# Shaping a minibinder against an actinomycete polyketide cyclase family protein

The target is a polyketide cyclase / dehydrase and lipid transport protein from Actinomycetes.

Target sequence: MRVYEIDRSVAIRRPPDAVFALLADVQDVEPIPRRAPVEMVKEPLGATRIGTRWHERVRLLPGWWLRIESVVTELREPNLLGMDFRSRPWSGHLTYEISTDGDRGSVLHHHEILRVHRPLSALTRPIGRALERHIRERLADLRLVLEEGAPT

Starting minibinder: MKILKAIRFNGDWLRLEVELDSGDQHLLNRSSADPDESVDIMSELIQAGGHSMSESDKETLREHLKRQQ

Here is the predicted structure of the unmutated complex.
Amino acid sequence: MRVYEIDRSVAIRRPPDAVFALLADVQDVEPIPRRAPVEMVKEPLGATRIGTRWHERVRLLPGWWLRIESVVTELREPNLLGMDFRSRPWSGHLTYEISTDGDRGSVLHHHEILRVHRPLSALTRPIGRALERHIRERLADLRLVLEEGAPT
Amino acid sequence: MKILKAIRFNGDWLRLEVELDSGDQHLLNRSSADPDESVDIMSELIQAGGHSMSESDKETLREHLKRQQ
Repeated sequence: MRVYEIDRSVAIRRPPDAVFALLADVQDVEPIPRRAPVEMVKEPLGATRIGTRWHERVRLLPGWWLRIESVVTELREPNLLGMDFRSRPWSGHLTYEISTDGDRGSVLHHHEILRVHRPLSALTRPIGRALERHIRERLADLRLVLEEGAPT
Repeated sequence: MKILKAIRFNGDWLRLEVELDSGDQHLLNRSSADPDESVDIMSELIQAGGHSMSESDKETLREHLKRQQ
């Protein structure tokens, strides 16, 4: 088993409440290729709380779906959201910490510990690079949605 | 099933808040373009959580997803 630990921050021009609300609705499970087909269910519906679960399937290749389960283990709105996640090839824990940044903004800090199981753990460098890219791209996408996007 | 709320994000993401015929409420997120495949996968995911979709739930979801294409 191989353990990766990544810390990355992004500044977002939205208040912490807005950042937290989006994160509570979006499952962040690692490592998933960007824009892979994903279906997911949050259980139960309503305000995210400790014990809220996410059930997810990600298509990594045609005919091959990865199943991921997550549970919220830490929550202090609007500043902290943490969860455990588990799938067959990997497991771990992530936290989002959200602090104010000046009058109108936030800093979002993503801390993640990823435990990669054998045999996938033999790909040490590719997995480390993929994880860092994924987190960077995820944070950039979140910033874009929060600062420019509006739901339809 | 009742569709309580539907939101489309950039790209192909669709987020649904639903109430099953049983009364259980769920949040569904999808990015698949195939409504039939999405219904099957979401039914399986709901079962993983200890709940079930009725045939009426599945048909309602399928029709909603088809209209969103």

Every structure and every effect on binding described here comes from computation, not from an experiment.

## The paired strands and the adjoining helix

What happens with binder mutations N29→K and H64→F? N29, on the third strand, pairs its backbone with target M40 and hydrogen-bonds to the backbone of target D25; H64, on the second helix, makes no lasting contact. Predicted binding is essentially unchanged, so the starting design remains the reference, the best so far. K29 forms a salt bridge with target D28 and pairs with target V38 instead. Losses elsewhere, including binder E37's salt bridge to target R59, may offset the gain.

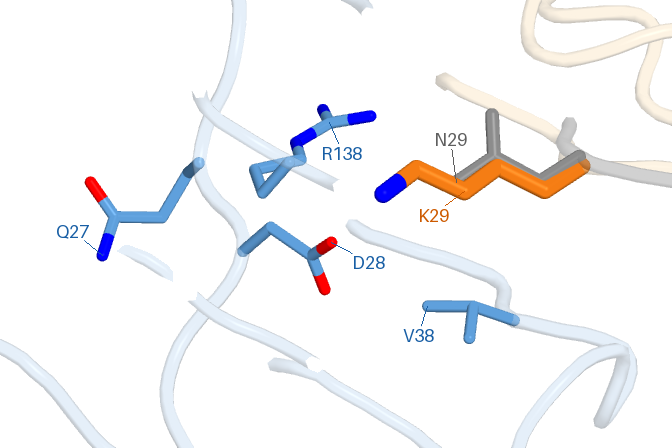
N29→K near target Q27, D28, V38 and R138, with the old binder overlaid on the new pose (old side chain gray, new orange, target residues blue). The close-ups each come from a single predicted structure, whose polar contacts are dashed; the discussion ignores those that don't recur across predictions.

What about F9→M with H26→F? F9, on the first strand, rests against target L22, V145 and P151, while H26, on the third, only grazes target V41, K42 and L45. Predicted binding is greatly improved, and this becomes the reference. F26 lies against target V41 and E43, whereas M9 has no steady partner. A nonpolar ring probably covers the valine better than histidine does, though this step cannot divide the credit between the mutations.

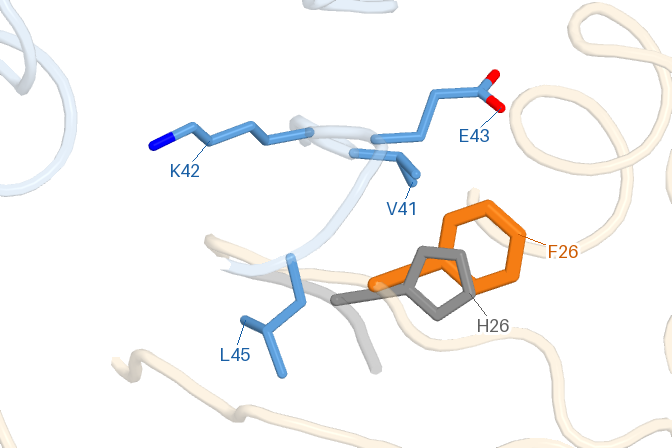
H26→F beside target V41, K42, E43 and L45.

How does L45→N fare? This leucine on the binder's first helix sits among target E39, M40, V41, H55, E56 and R67. The variant scores far below the reference. No reliable bound arrangement emerges, suggesting that a small polar amide cannot replace leucine's hydrophobic packing.

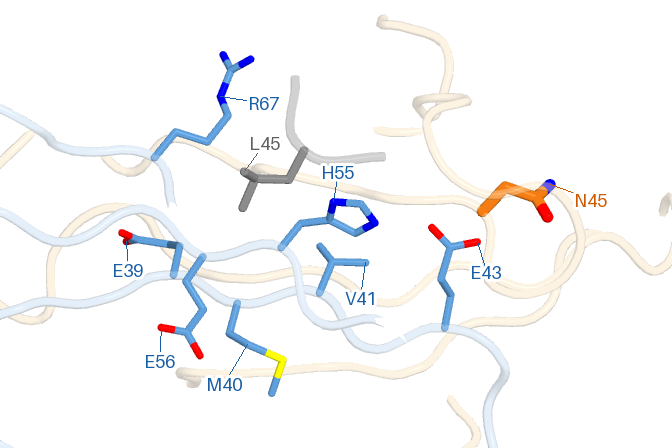
Binder L45→N overlaid on the reference pose, near target E39, M40, V41, H55 and R67.

## Along the binder's sheet

What follows from L27→F and L28→F on the third strand? L27 pairs its backbone with target K42, and L28 touches target V41. The combination is computed to be strongly unfavorable. The binder cannot be placed with confidence; either ring, or both, may crowd the paired strands.

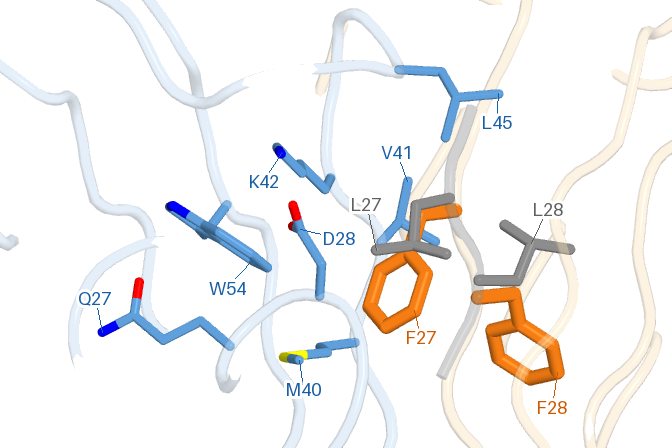
L27→F and L28→F with target residues including M40, V41, K42 and W54.

Binder Q25 lies against target L45 and shares a backbone hydrogen bond with it, so what does Q25→R do? Predicted binding is reduced. Arginine still touches that leucine, but the hydrogen bond is gone, which suggests looser pairing at this end of the strand.

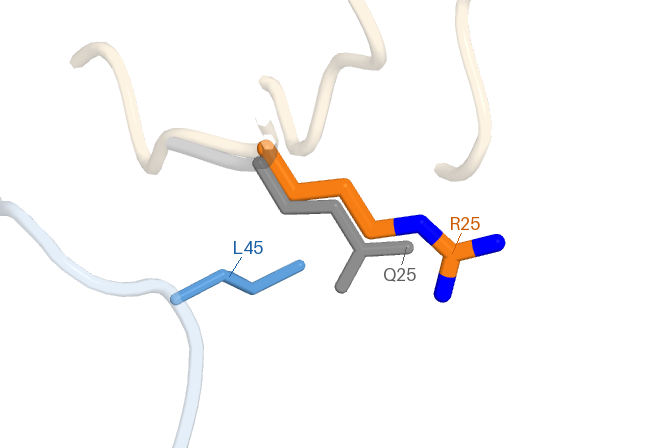
Q25→R beside target L45.

How do N29→K and H64→F behave in the present reference, where N29 pairs with target M40 and H64 still lacks a partner? The variant scores about level with it and is set aside. K29 keeps the pairing and adds a salt bridge to target D28, while F64 finds no steady contact. The charge pair may barely repay the cost of shedding water, or F64 may mask a benefit.

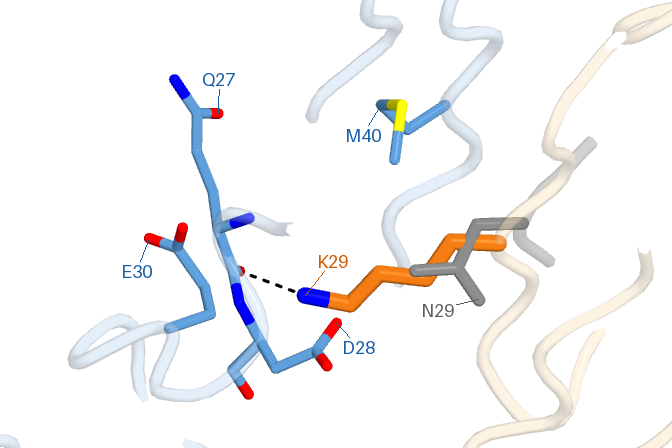
N29→K near target Q27, D28, E30 and M40.

And Q25→H, which puts a ring at the position paired with target L45? It is predicted to diminish binding sharply, and no dependable complex results. Since arginine also falls short, the flexible, neutral glutamine may be the easiest of these side chains to fit beside the paired backbones.

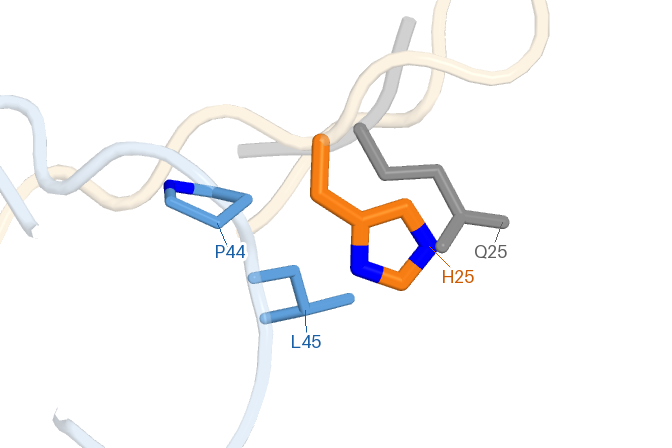
Q25→H overlaid on the reference pose, beside target P44 and L45.

What comes of R8→W, at a first-strand position with no lasting target contact? Predicted binding hardly moves, and R8 stays. Tryptophan finds no partner either, which probably explains the indifference, although binder L27 and A48 pick up contacts with target M40 and R67, respectively.

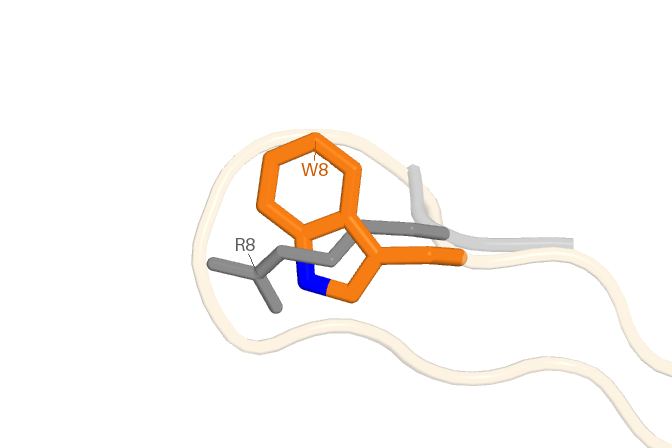
R8→W, with no target residue near enough to draw.

Binder R30, on the third strand, leans on target E39. What does R30→V bring? It is predicted to boost binding greatly and is carried into the new reference. V30 makes no steady target contact, but binder W13 now reaches target P37 and E39, and binder N29 hydrogen-bonds to the backbone of target V38. Some contacts disappear, including binder E44's salt bridge with target R57. The benefit seems indirect: valine favors strand geometry and may help position its neighbors.

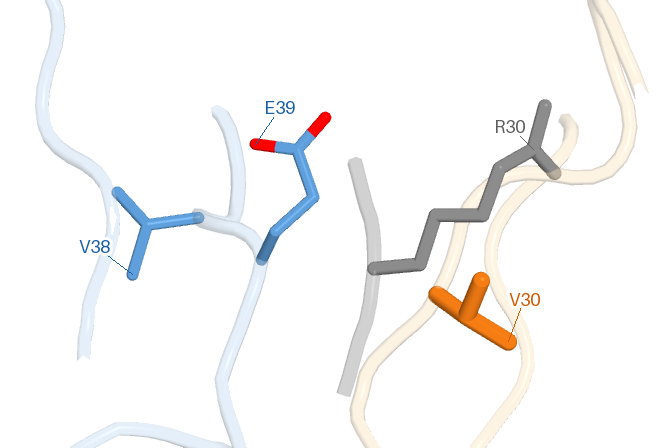
R30→V near target V38 and E39.

## Around the target's P37–E39 loop

Binder M42 touches target E39 from the first helix, so how does M42→Y compare? It scores far below the reference, without a trustworthy placement on the target. A rigid aromatic ring may not fit where methionine can bend.

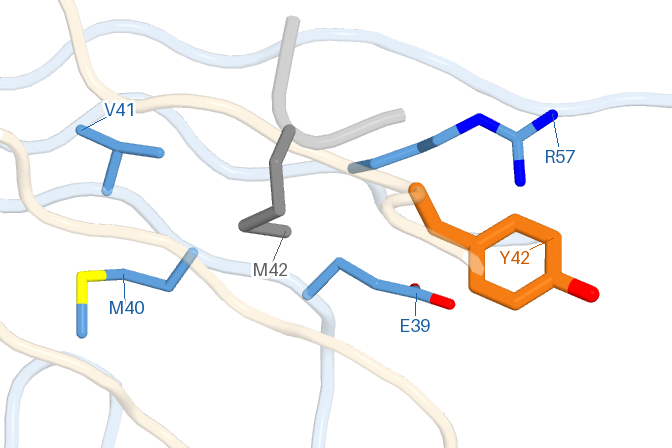
M42→Y overlaid on the reference pose, near target E39, M40, V41 and R57.

What if M9→F is combined with E44→D? M9 now touches target E30, while E44, on the first helix, contacts target W65 and forms a salt bridge with target R67. The step is computed to be roughly neutral and is not kept. F9 and binder N10 meet target P37, while the shorter D44 scarcely reaches R67. Gains and losses may cancel, or both may be small.

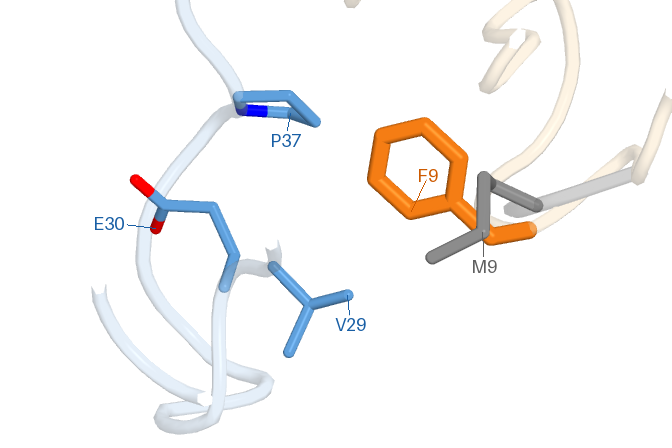
M9→F near target V29, E30 and P37.

What about M42→A, trimming the side chain that touches target E39? Predicted binding is about unchanged, so methionine remains. Alanine merely brushes target V41. Taken with tyrosine, this suggests that avoiding a poor fit here matters more than preserving methionine's contact.

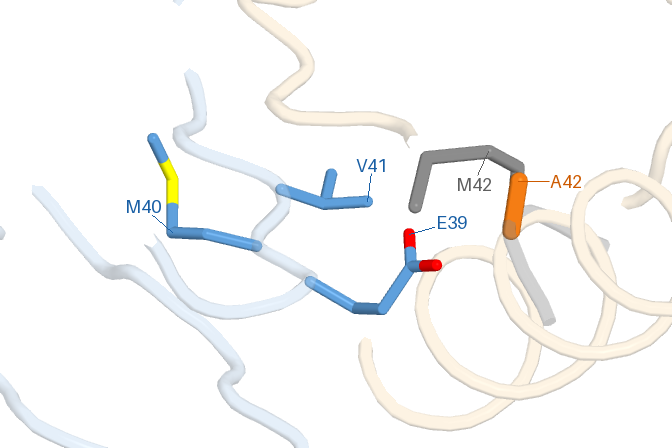
M42→A near target E39, M40 and V41.

How do W13→K and M42→R fare together? W13, on the second strand, covers target P37, V38 and E39, and M42 also meets E39. Predicted binding is severely reduced, and the complex is too uncertain to read. Losing the aromatic cover, crowding position 42, or both could be responsible. A nearby glutamate does not guarantee that positive charges help.

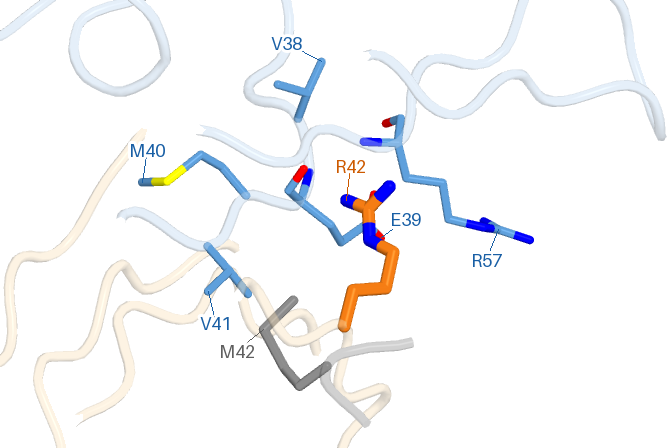
M42→R overlaid on the reference pose, near target V38, E39, M40, V41 and R57.

## Both faces of the target's M40–E43 strand

What results from L27→V with G49→Y? L27 touches target M40 and pairs with target K42; G49, on the first helix, skims target E43 and H55. The pair is computed to be unfavorable. V27 keeps the pairing, and Y49 hydrogen-bonds to the target backbone at V41, R53 and W54. Yet binder Q25, N29 and H51 lose hydrogen bonds to the target, so the new contacts may come at the expense of more useful ones.

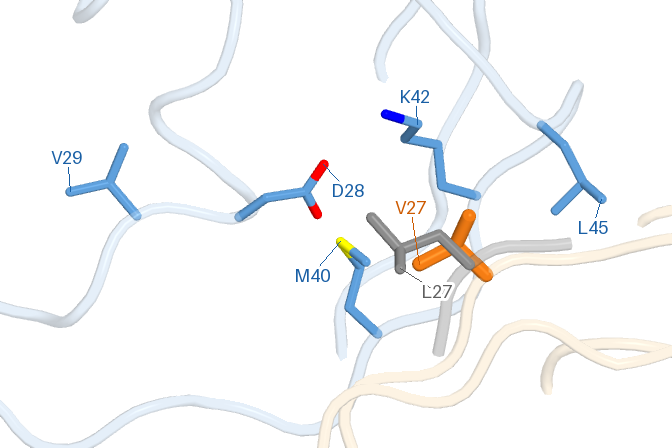
L27→V near target D28, V29, M40, K42 and L45.

Binder L45 now contacts target E39, M40, V41, H55, R57 and R67. What does L45→T do? It is predicted to diminish binding greatly. The binder shifts, and threonine holds no steady contact. Like asparagine, it is probably too short and polar to anchor the helix.

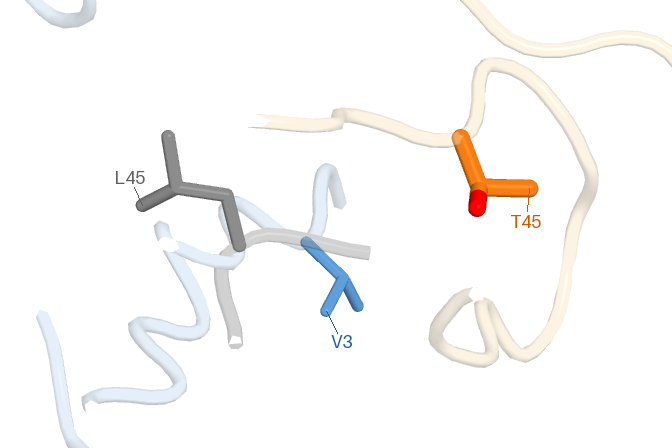
Binder L45→T with target V3, the old binder overlaid on the new pose.

What about N29→K alone, now that N29 both pairs with target M40 and hydrogen-bonds to the backbone of target V38? This variant scores above the reference and replaces it. K29 keeps the pairing and reaches the backbone of target Q27, while binder M9 and L27 gain contacts with target P37 and D28, respectively. Lysine's reach may serve better here than in its earlier salt bridge. Those neutral steps included H64→F and lacked V30, however, so either difference could matter.

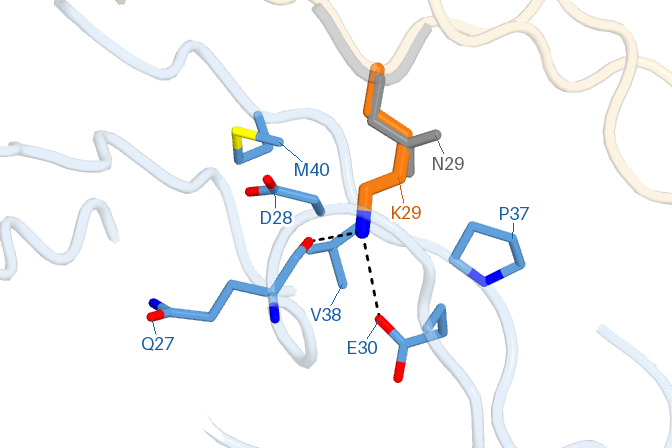
N29→K with target residues including Q27, D28, V38 and M40.

How does binder L45→W fare on the patch around target V41 and H55 that leucine occupies? It is computed to be highly unfavorable. Tryptophan touches much the same surface, though not target R67, while binder I46 loses target V41 and binder R15 loses target V29. Its bulk may disturb the surrounding fit, but the contacts only partly explain so large a drop.

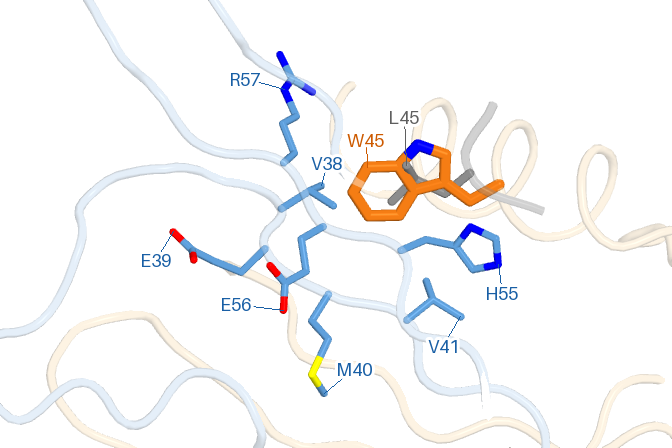
Binder L45→W with target residues including E39, M40, V41, H55 and R57.

What happens with E17→L and F26→Y? E17, on the second strand, touches target L45, and F26 rests on target V41 and E43. The variant scores far below the reference, with no convincing bound structure. Tyrosine's hydroxyl may be awkward to bury, or leucine may disturb the sheet; the step cannot separate these possibilities.

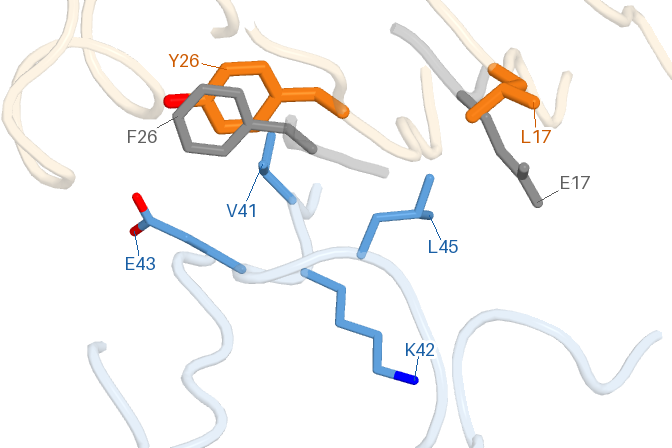
F26→Y and E17→L near target V41, K42, E43 and L45.

## The whole interface

The best design carries F9→M, H26→F, N29→K and R30→V. Its modelled interface is confident, and its predicted binding is greatly improved over the start.

Final sequence: MKILKAIRMNGDWLRLEVELDSGDQFLLKVSSADPDESVDIMSELIQAGGHSMSESDKETLREHLKRQQ

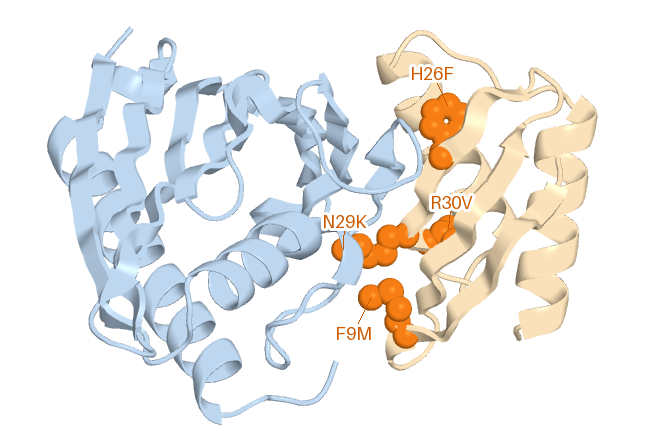
The final complex, with the target pale blue, the binder pale orange and the changed side chains as orange spheres.

So what does this target want? The predictions favor a binder strand whose Q25, L27 and K29 pair with the backbones of target L45, K42 and M40. Nonpolar binder residues F26, L28, L45 and I46 gather around target V41, and the aromatic binder W13 covers the P37–E39 loop. Binder E44 and H51 add polar links to target R67 and E43. Valine is strongly preferred to arginine at binder position 30, despite making no steady contact.

The clearest preference is for a medium-sized hydrophobic side chain at binder position 45, where leucine far outscores asparagine, threonine and tryptophan. The predictions also argue against arginine or histidine at binder position 25 and tyrosine at 42, where alanine is tolerated. Phenylalanines at 27 and 28, lysine at 13 with arginine at 42, valine at 27 with tyrosine at 49, and leucine at 17 with tyrosine at 26 are disfavored as pairs. Added contacts appear worthwhile only when the strand pairing and the helix's fit survive.